Biochemist: A phenylalanine on a helix, near an acidic loop, marks this site on the Lin1244/Lin1753 domain-containing protein from Flavobacteriaceae.

The target sequence is: MNKVMKHWFKHDFYTCNDHKMQKLDFKHPVVGYGIFFKVIELLYQNNGKLEYDLDFISFAISYDKDVINSVLNDFDLFTIQDEVLSNKRVLESIKEITEKSEKARASANRRYGN

The starting minibinder is: SEEREERMRRLVRKFLEVRGLSDEEIERVLERAEEVGFIKAVEEALEELIRNAGYPPIIVPYNYYMFEKLKRKLRAQ

Modelled complex:
């Protein structure tokens, strides 16, 4: 059974002191951050992956395709492989949550299954 | 042909992988496709996924939009 994972959005040290985020903000002041976090949110909502489809992403974020594409490709913030968009941090977060859930279940089973 | 069918299976597998289905779940969809065809089997799987996942409003139409694109690719094989 696949679920949209509910988790706390980690809004930590990606921001003002990250060199990649500083470059993003320089090239696309304010708007770059907005696009970045909206795409991160979309990725979490779809279990960490989206097809790389600018028409849909532009519609979902309500912003220009060319600027969105720059955010996706020019700052080493996202991965696009085989037309699938992802983010390393998002995938790691989803994996950690999944692994913690499996561990808790295994531990509960040991207590009852002895 | 076997090559055409294998291309269709790969398209379906990739679609389902992006939606987070496990290898086991994907194989069950592909087995179902032998009974009802690829388009119907994927439609059933997608509707079940959407029912169970609790997707936000924007993600439901995104998935149907991508399914329309998949259907066109499958019909072009």

Structural biologist: Every structure here is computed, and any gain, loss or lack of change is likewise an estimate, not a measurement.

Biochemist: The binder's Pro61, in helix 4, has no lasting target contact. What does Pro61 to Arg do?

Structural biologist: By the model, the variant is far more likely to bind, and it becomes the parent. Arg61 lies against target Phe56 and Phe59, probably covering their rings with its long side chain. Removing proline may also help the helix.

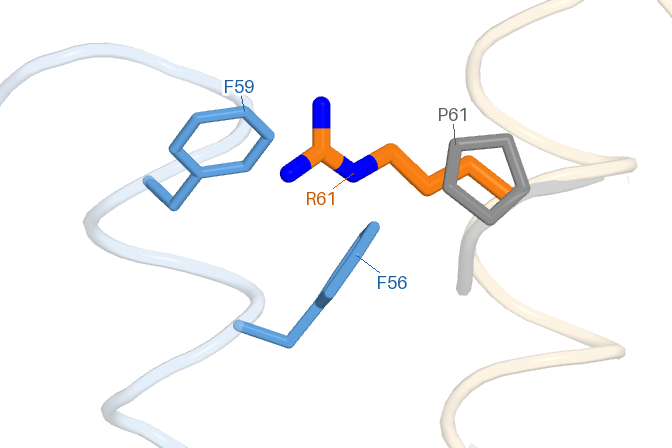
Pro61 to Arg beside target Phe56 and Phe59, with the old side chain gray, the new orange and target residues blue. Here and below, any dashes link polar atoms that lie close in one sampled model; the text goes by what most predictions agree on, which may be fewer bonds.

Biochemist: What about Tyr62 to Leu, Asn63 to Ala and Met66 to Tyr together?

Structural biologist: Tyr62 touches target Asn46, Leu50 and Phe56 and hydrogen-bonds to Glu51's backbone and side chain. Asn63 hydrogen-bonds to target Asn46, and Met66 meets target Glu51 and Asp53. Predicted binding becomes far less likely. No reliable placement emerges, so lost hydrogen bonds are only a possible cause.

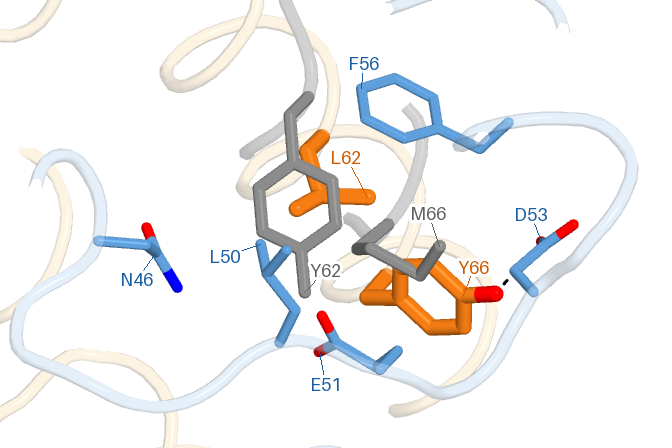
Tyr62 to Leu and Met66 to Tyr, near target Glu51, Asp53 and Phe56.

Biochemist: And Arg61 to Lys, Tyr62 to Ile and Tyr65 to Asn?

Structural biologist: Beside the Arg61 and Tyr62 contacts, Tyr65 rests against target Phe56 and Asp53, hydrogen-bonding to the latter. This combination is much less likely to bind, by the model. Its position is uncertain. All three old residues touch target Phe56, but I can't apportion blame.

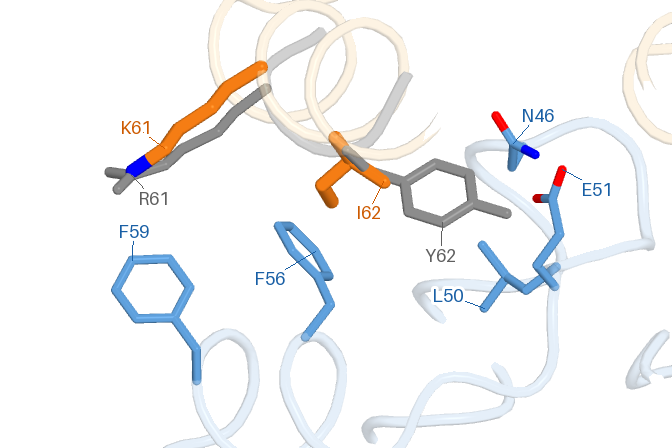
Tyr62 to Ile and Arg61 to Lys, overlaid on the parent's pose near target Phe56 and Phe59.

Biochemist: Binder Val42 and Leu49, in helix 3, lack stable target contacts, while Met66 meets target Glu51 and Asp53. How do Val42 to Ala, Leu49 to Arg and Met66 to Ile fare?

Structural biologist: The model makes binding more likely, and all three carry forward in the new parent. Ile66 keeps only target Glu51, against which binder Tyr62 now also nestles. Ala42 and Arg49 still lack stable contacts. A better fit around Glu51 may contribute, though no mutation is isolated.

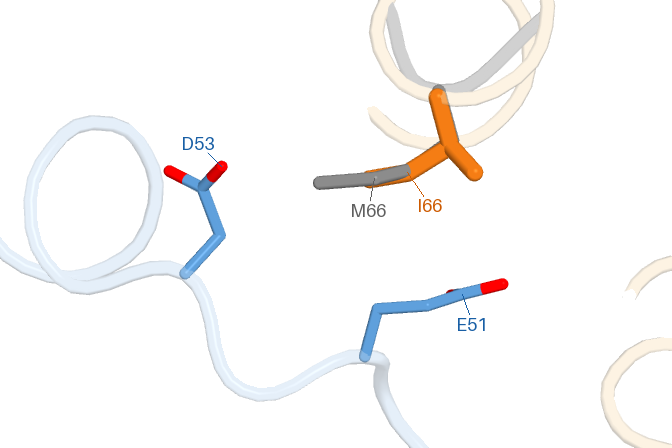
Met66 to Ile beside target Glu51 and Asp53.

Biochemist: In binder helix 1, Arg19 forms a salt bridge with target Glu51. What follows from Arg19 to Leu?

Structural biologist: The computed likelihood of binding falls sharply. Leu19 only grazes target Asn47, and binder Val18 and Tyr62 lose contacts with Glu51. New salt bridges, from binder Lys14 to target Glu83 and binder Lys69 to Glu51, don't compensate. Arginine may hold the glutamate in place for its neighbours.

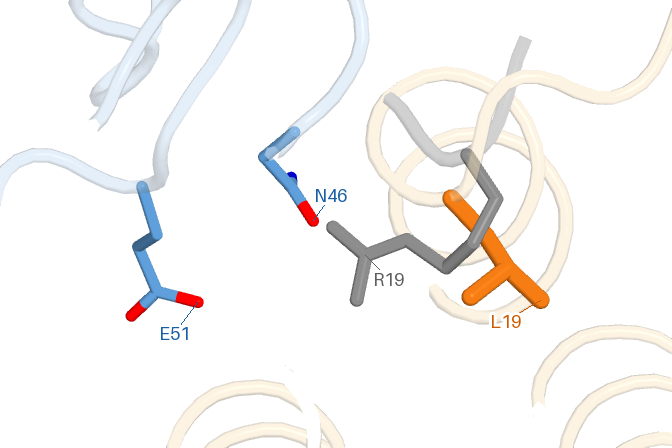
Arg19 to Leu near target Asn46 and Glu51.

Biochemist: Suppose Val18 to Thr, Arg61 to Lys and Lys69 to Gln come together?

Structural biologist: Val18 sits against target Lys49, Leu50, Glu51 and Val84, Arg61 covers the phenylalanines, and Lys69 pairs with target Asp53. Binding is far less likely in the prediction, with no dependable arrangement. Added polarity at Val18 or the lost charge pair could matter, as could losing arginine.

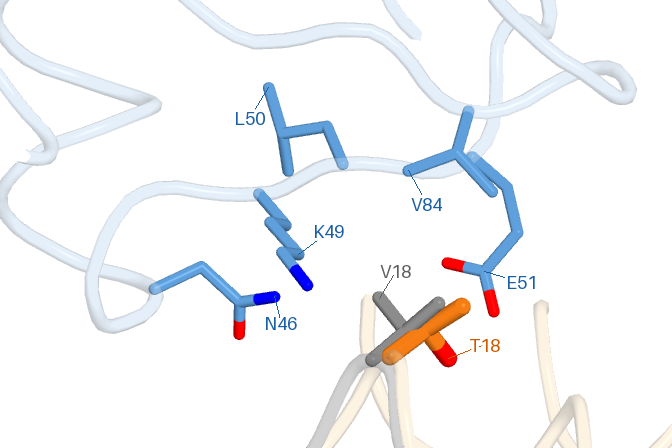
Val18 to Thr, overlaid on the parent's pose near target Lys49, Leu50 and Val84.

Biochemist: Take Arg19 to Lys, Tyr62 to Glu and Tyr65 to Phe, where the old residues bond with target Glu51 or Asp53.

Structural biologist: The model finds this variant much less likely to bind and cannot settle its position. A glutamate facing the target's acidic loop may be repelled, and phenylalanine lacks tyrosine's hydrogen-bonding hydroxyl, but the effects can't be separated.

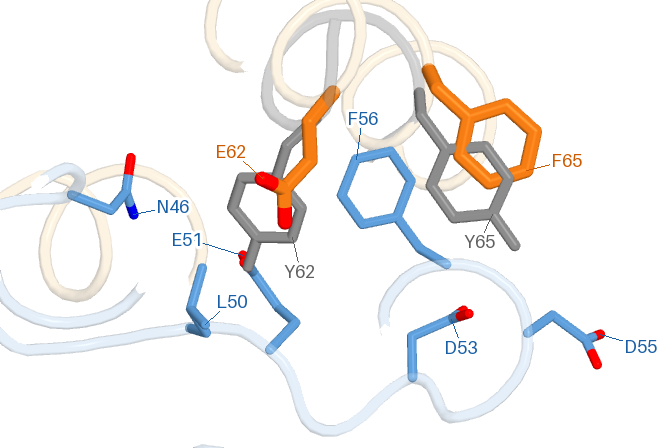
Tyr62 to Glu and Tyr65 to Phe, overlaid on the parent's pose near target Glu51 and Asp53.

Biochemist: What about Tyr62 to Lys alone, amid target Asn46, Leu50, Glu51 and Phe56?

Structural biologist: That is far less likely to bind, by the model. Lys62 reaches target Leu50 and Phe56 but loses Asn46 and Glu51. Binder Val18 also loses Leu50, and Tyr65 its hydrogen bond to target Asp53. Positive charge apparently cannot replace a rigid ring that positions a hydroxyl.

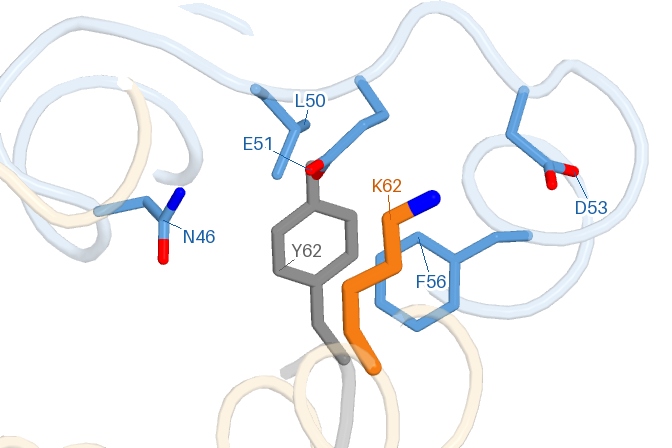
Tyr62 to Lys among target Asn46, Leu50, Glu51 and Phe56.

Biochemist: Pro56, in a binder loop, touches target Gln45. What happens with Pro56 to Leu?

Structural biologist: Modelled binding becomes much less likely. Leu56 still touches Gln45, so the contacts don't explain it. Perhaps proline's restricted backbone shapes the approach to helix 4.

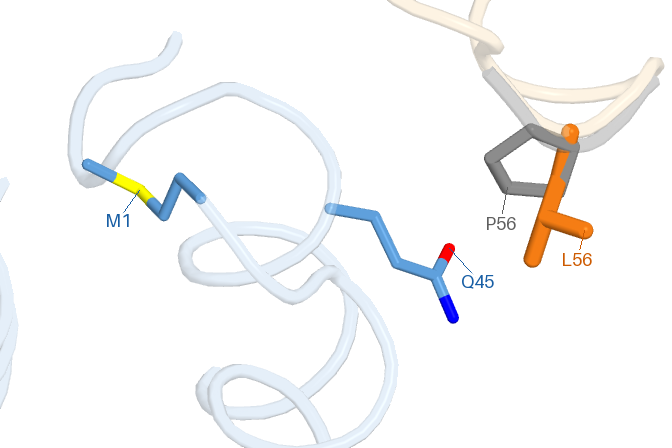
Pro56 to Leu with target Met1 and Gln45.

Biochemist: And Ile58 to Ser, where isoleucine fits against target Phe56, Phe59 and Ala60?

Structural biologist: The predicted chance of binding drops steeply. Ser58 holds no lasting contact, binder Ile59 loses target Asn46, and binder Arg61 loses target Phe59. Serine is probably too small and polar for this hydrophobic patch.

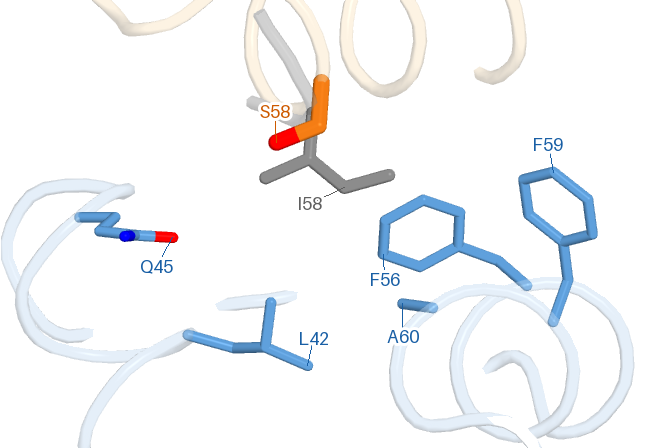
Ile58 to Ser beside target Phe56, Phe59 and Ala60.

Biochemist: Binder Arg19 and Tyr62 bond with target Glu51, and Asn63 with target Asn46. What of Arg19 to Glu, Tyr62 to Asp and Asn63 to Leu?

Structural biologist: Together they leave the design far less likely to bind, by the model. No trustworthy complex results. Plausibly the new acids repel Glu51, while leucine cannot supply asparagine's hydrogen bond.

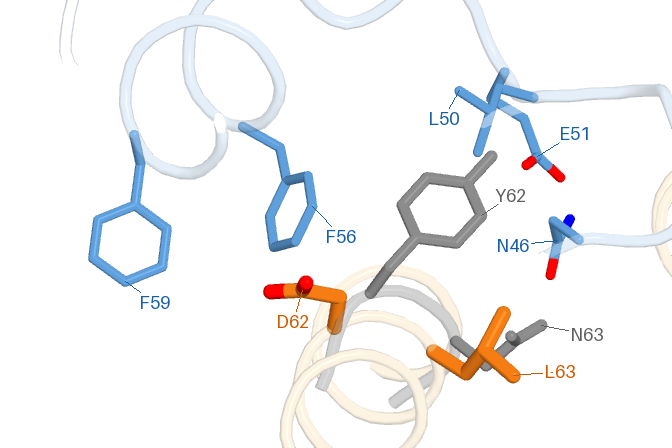
Tyr62 to Asp and Asn63 to Leu, overlaid on the parent's pose near target Asn46 and Glu51.

Biochemist: Binder Ile59 leans on target Gln45 and Asn46. How does Ile59 to Ser do?

Structural biologist: It comes out much less likely to bind in the model. Ser59 hydrogen-bonds to Asn46 but loses Gln45, while binder Val18 and Tyr62 lose close packing with target Leu50 and Glu51, respectively. Even beside polar residues, bulk seems worth more here than a hydrogen bond.

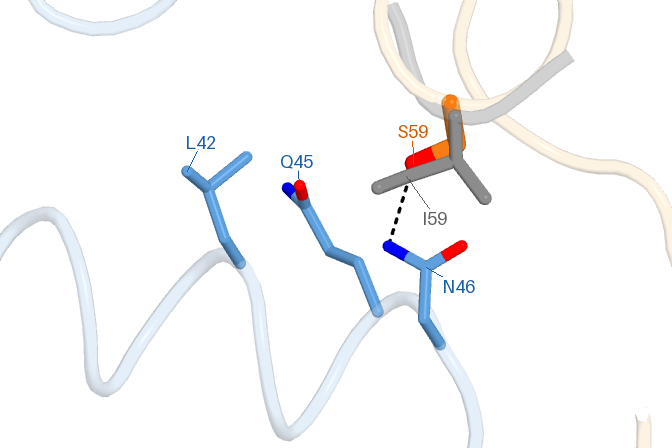
Ile59 to Ser near target Leu42, Gln45 and Asn46.

Biochemist: Back at the target's Phe56, Phe59 and Ala60, what does Ile58 to Trp give?

Structural biologist: A variant predicted to be far less likely to bind. Trp58 touches the same residues, though binder Tyr62 sits less snugly against target Glu51. Taken with serine, this suggests that size and shape matter as well as hydrophobicity.

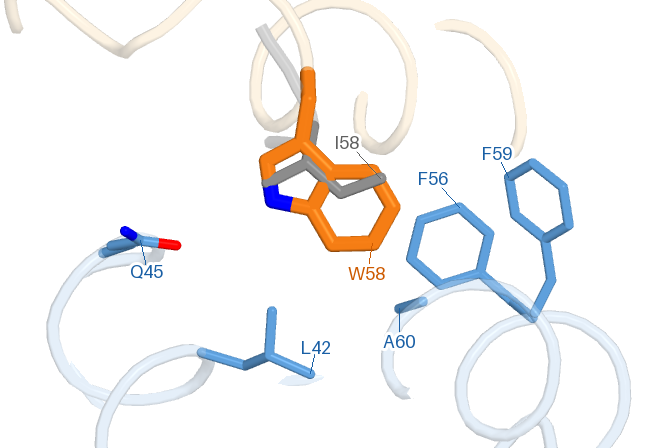
Ile58 to Trp beside target Phe56, Phe59 and Ala60.

Biochemist: Binder Tyr65 contacts target Phe56 and hydrogen-bonds to Asp53. What about Tyr65 to Met?

Structural biologist: By the model, binding is much less likely. Met65 retains Phe56 but loses Asp53, so a purely nonpolar side chain appears to do only part of the job.

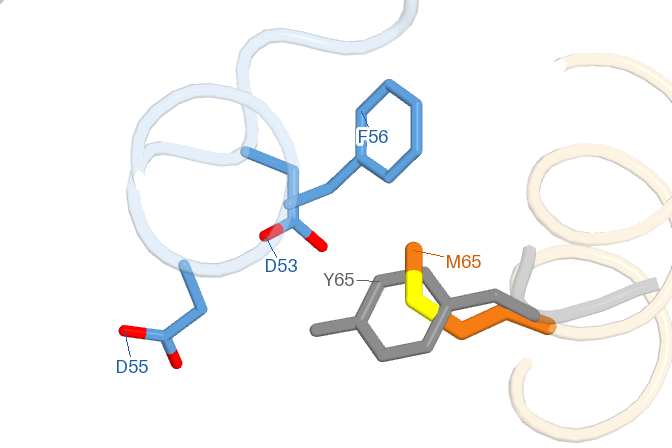
Tyr65 to Met near target Asp53, Asp55 and Phe56.

Biochemist: And Tyr65 to Leu, starting from those same contacts?

Structural biologist: It is less likely to bind than the parent, though the predicted drop is smaller than methionine's. Leu65 merely brushes target Phe56 and also loses Asp53, which may be their shared cost. The contacts don't explain why leucine suffers less.

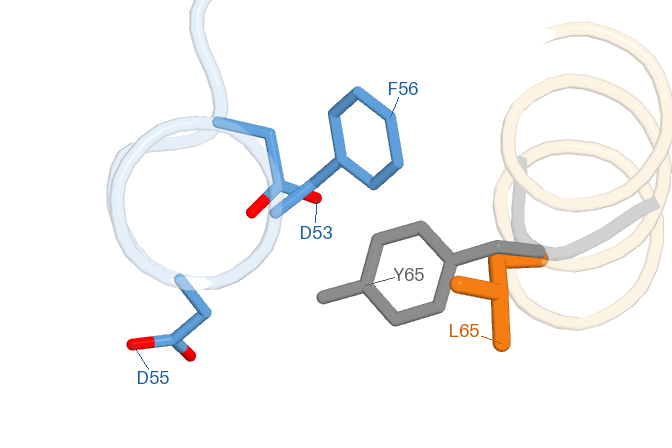
Tyr65 to Leu near target Asp53, Asp55 and Phe56.

Biochemist: Consider Pro56 to Ala, Tyr62 to Trp and Lys69 to Gln, whose target partners include Gln45, Glu51 and Asp53, respectively.

Structural biologist: The model rates binding far less likely. Ala56 hardly reaches Gln45. Trp62 meets target Leu50, Phe56 and Ile57 without bonding to Glu51, and Gln69 trades the Asp53 salt bridge for a hydrogen bond. Any of these could contribute.

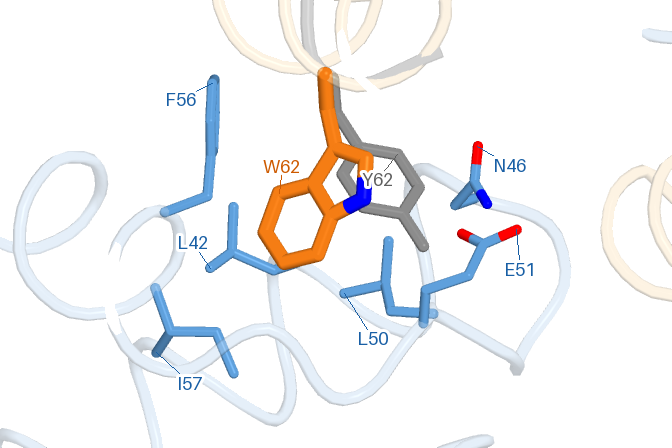
Tyr62 to Trp among target Leu50, Glu51, Phe56 and Ile57.

Biochemist: What about Val18 to Ala, Ile59 to Val and Ile66 to Val?

Structural biologist: Val18 and Ile66 share target Glu51, and Ile59 adjoins target Gln45 and Asn46. The variant is far less likely to bind, by the model, and its placement is unresolved. Each side chain shrinks, possibly leaving gaps.

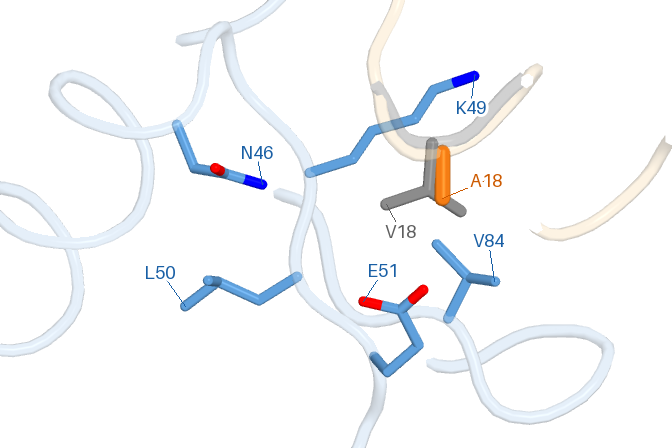
Val18 to Ala, overlaid on the parent's pose near target Leu50, Glu51 and Val84.

Biochemist: Which design is best overall?

Structural biologist: The one carrying Val42 to Ala, Leu49 to Arg, Pro61 to Arg and Met66 to Ile. It is predicted to be far more likely to bind than the start, with a confidently modelled interface.

Its sequence is: SEEREERMRRLVRKFLEVRGLSDEEIERVLERAEEVGFIKAAEEALEERIRNAGYPPIIVRYNYYIFEKLKRKLRAQ

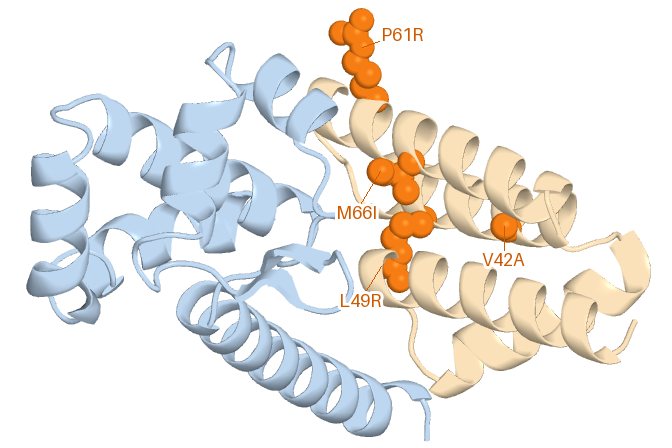
The final complex, with the target pale blue, the binder pale orange and side chains that differ from the start as orange spheres.

Biochemist: So what does this target want from a binder?

Structural biologist: The predictions favor covering target Phe56 and Phe59 with a medium-sized hydrophobic Ile58 and a long Arg61. They favor tyrosines at binder positions 62 and 65, whose rings meet Phe56 while their hydroxyls can reach target Glu51 and Asp53, and Arg19 to pair with Glu51. Binder Pro56 and Ile59 suit the edge at target Gln45. Binder Val18, Asn63, Ile66 and Lys69 add packing and polar contacts, though their individual worth is unresolved. The predictions argue against serine at 58 or 59, tryptophan at 58, leucine at 19 or 56, and giving up the tyrosines' hydrogen bonds to the acidic loop.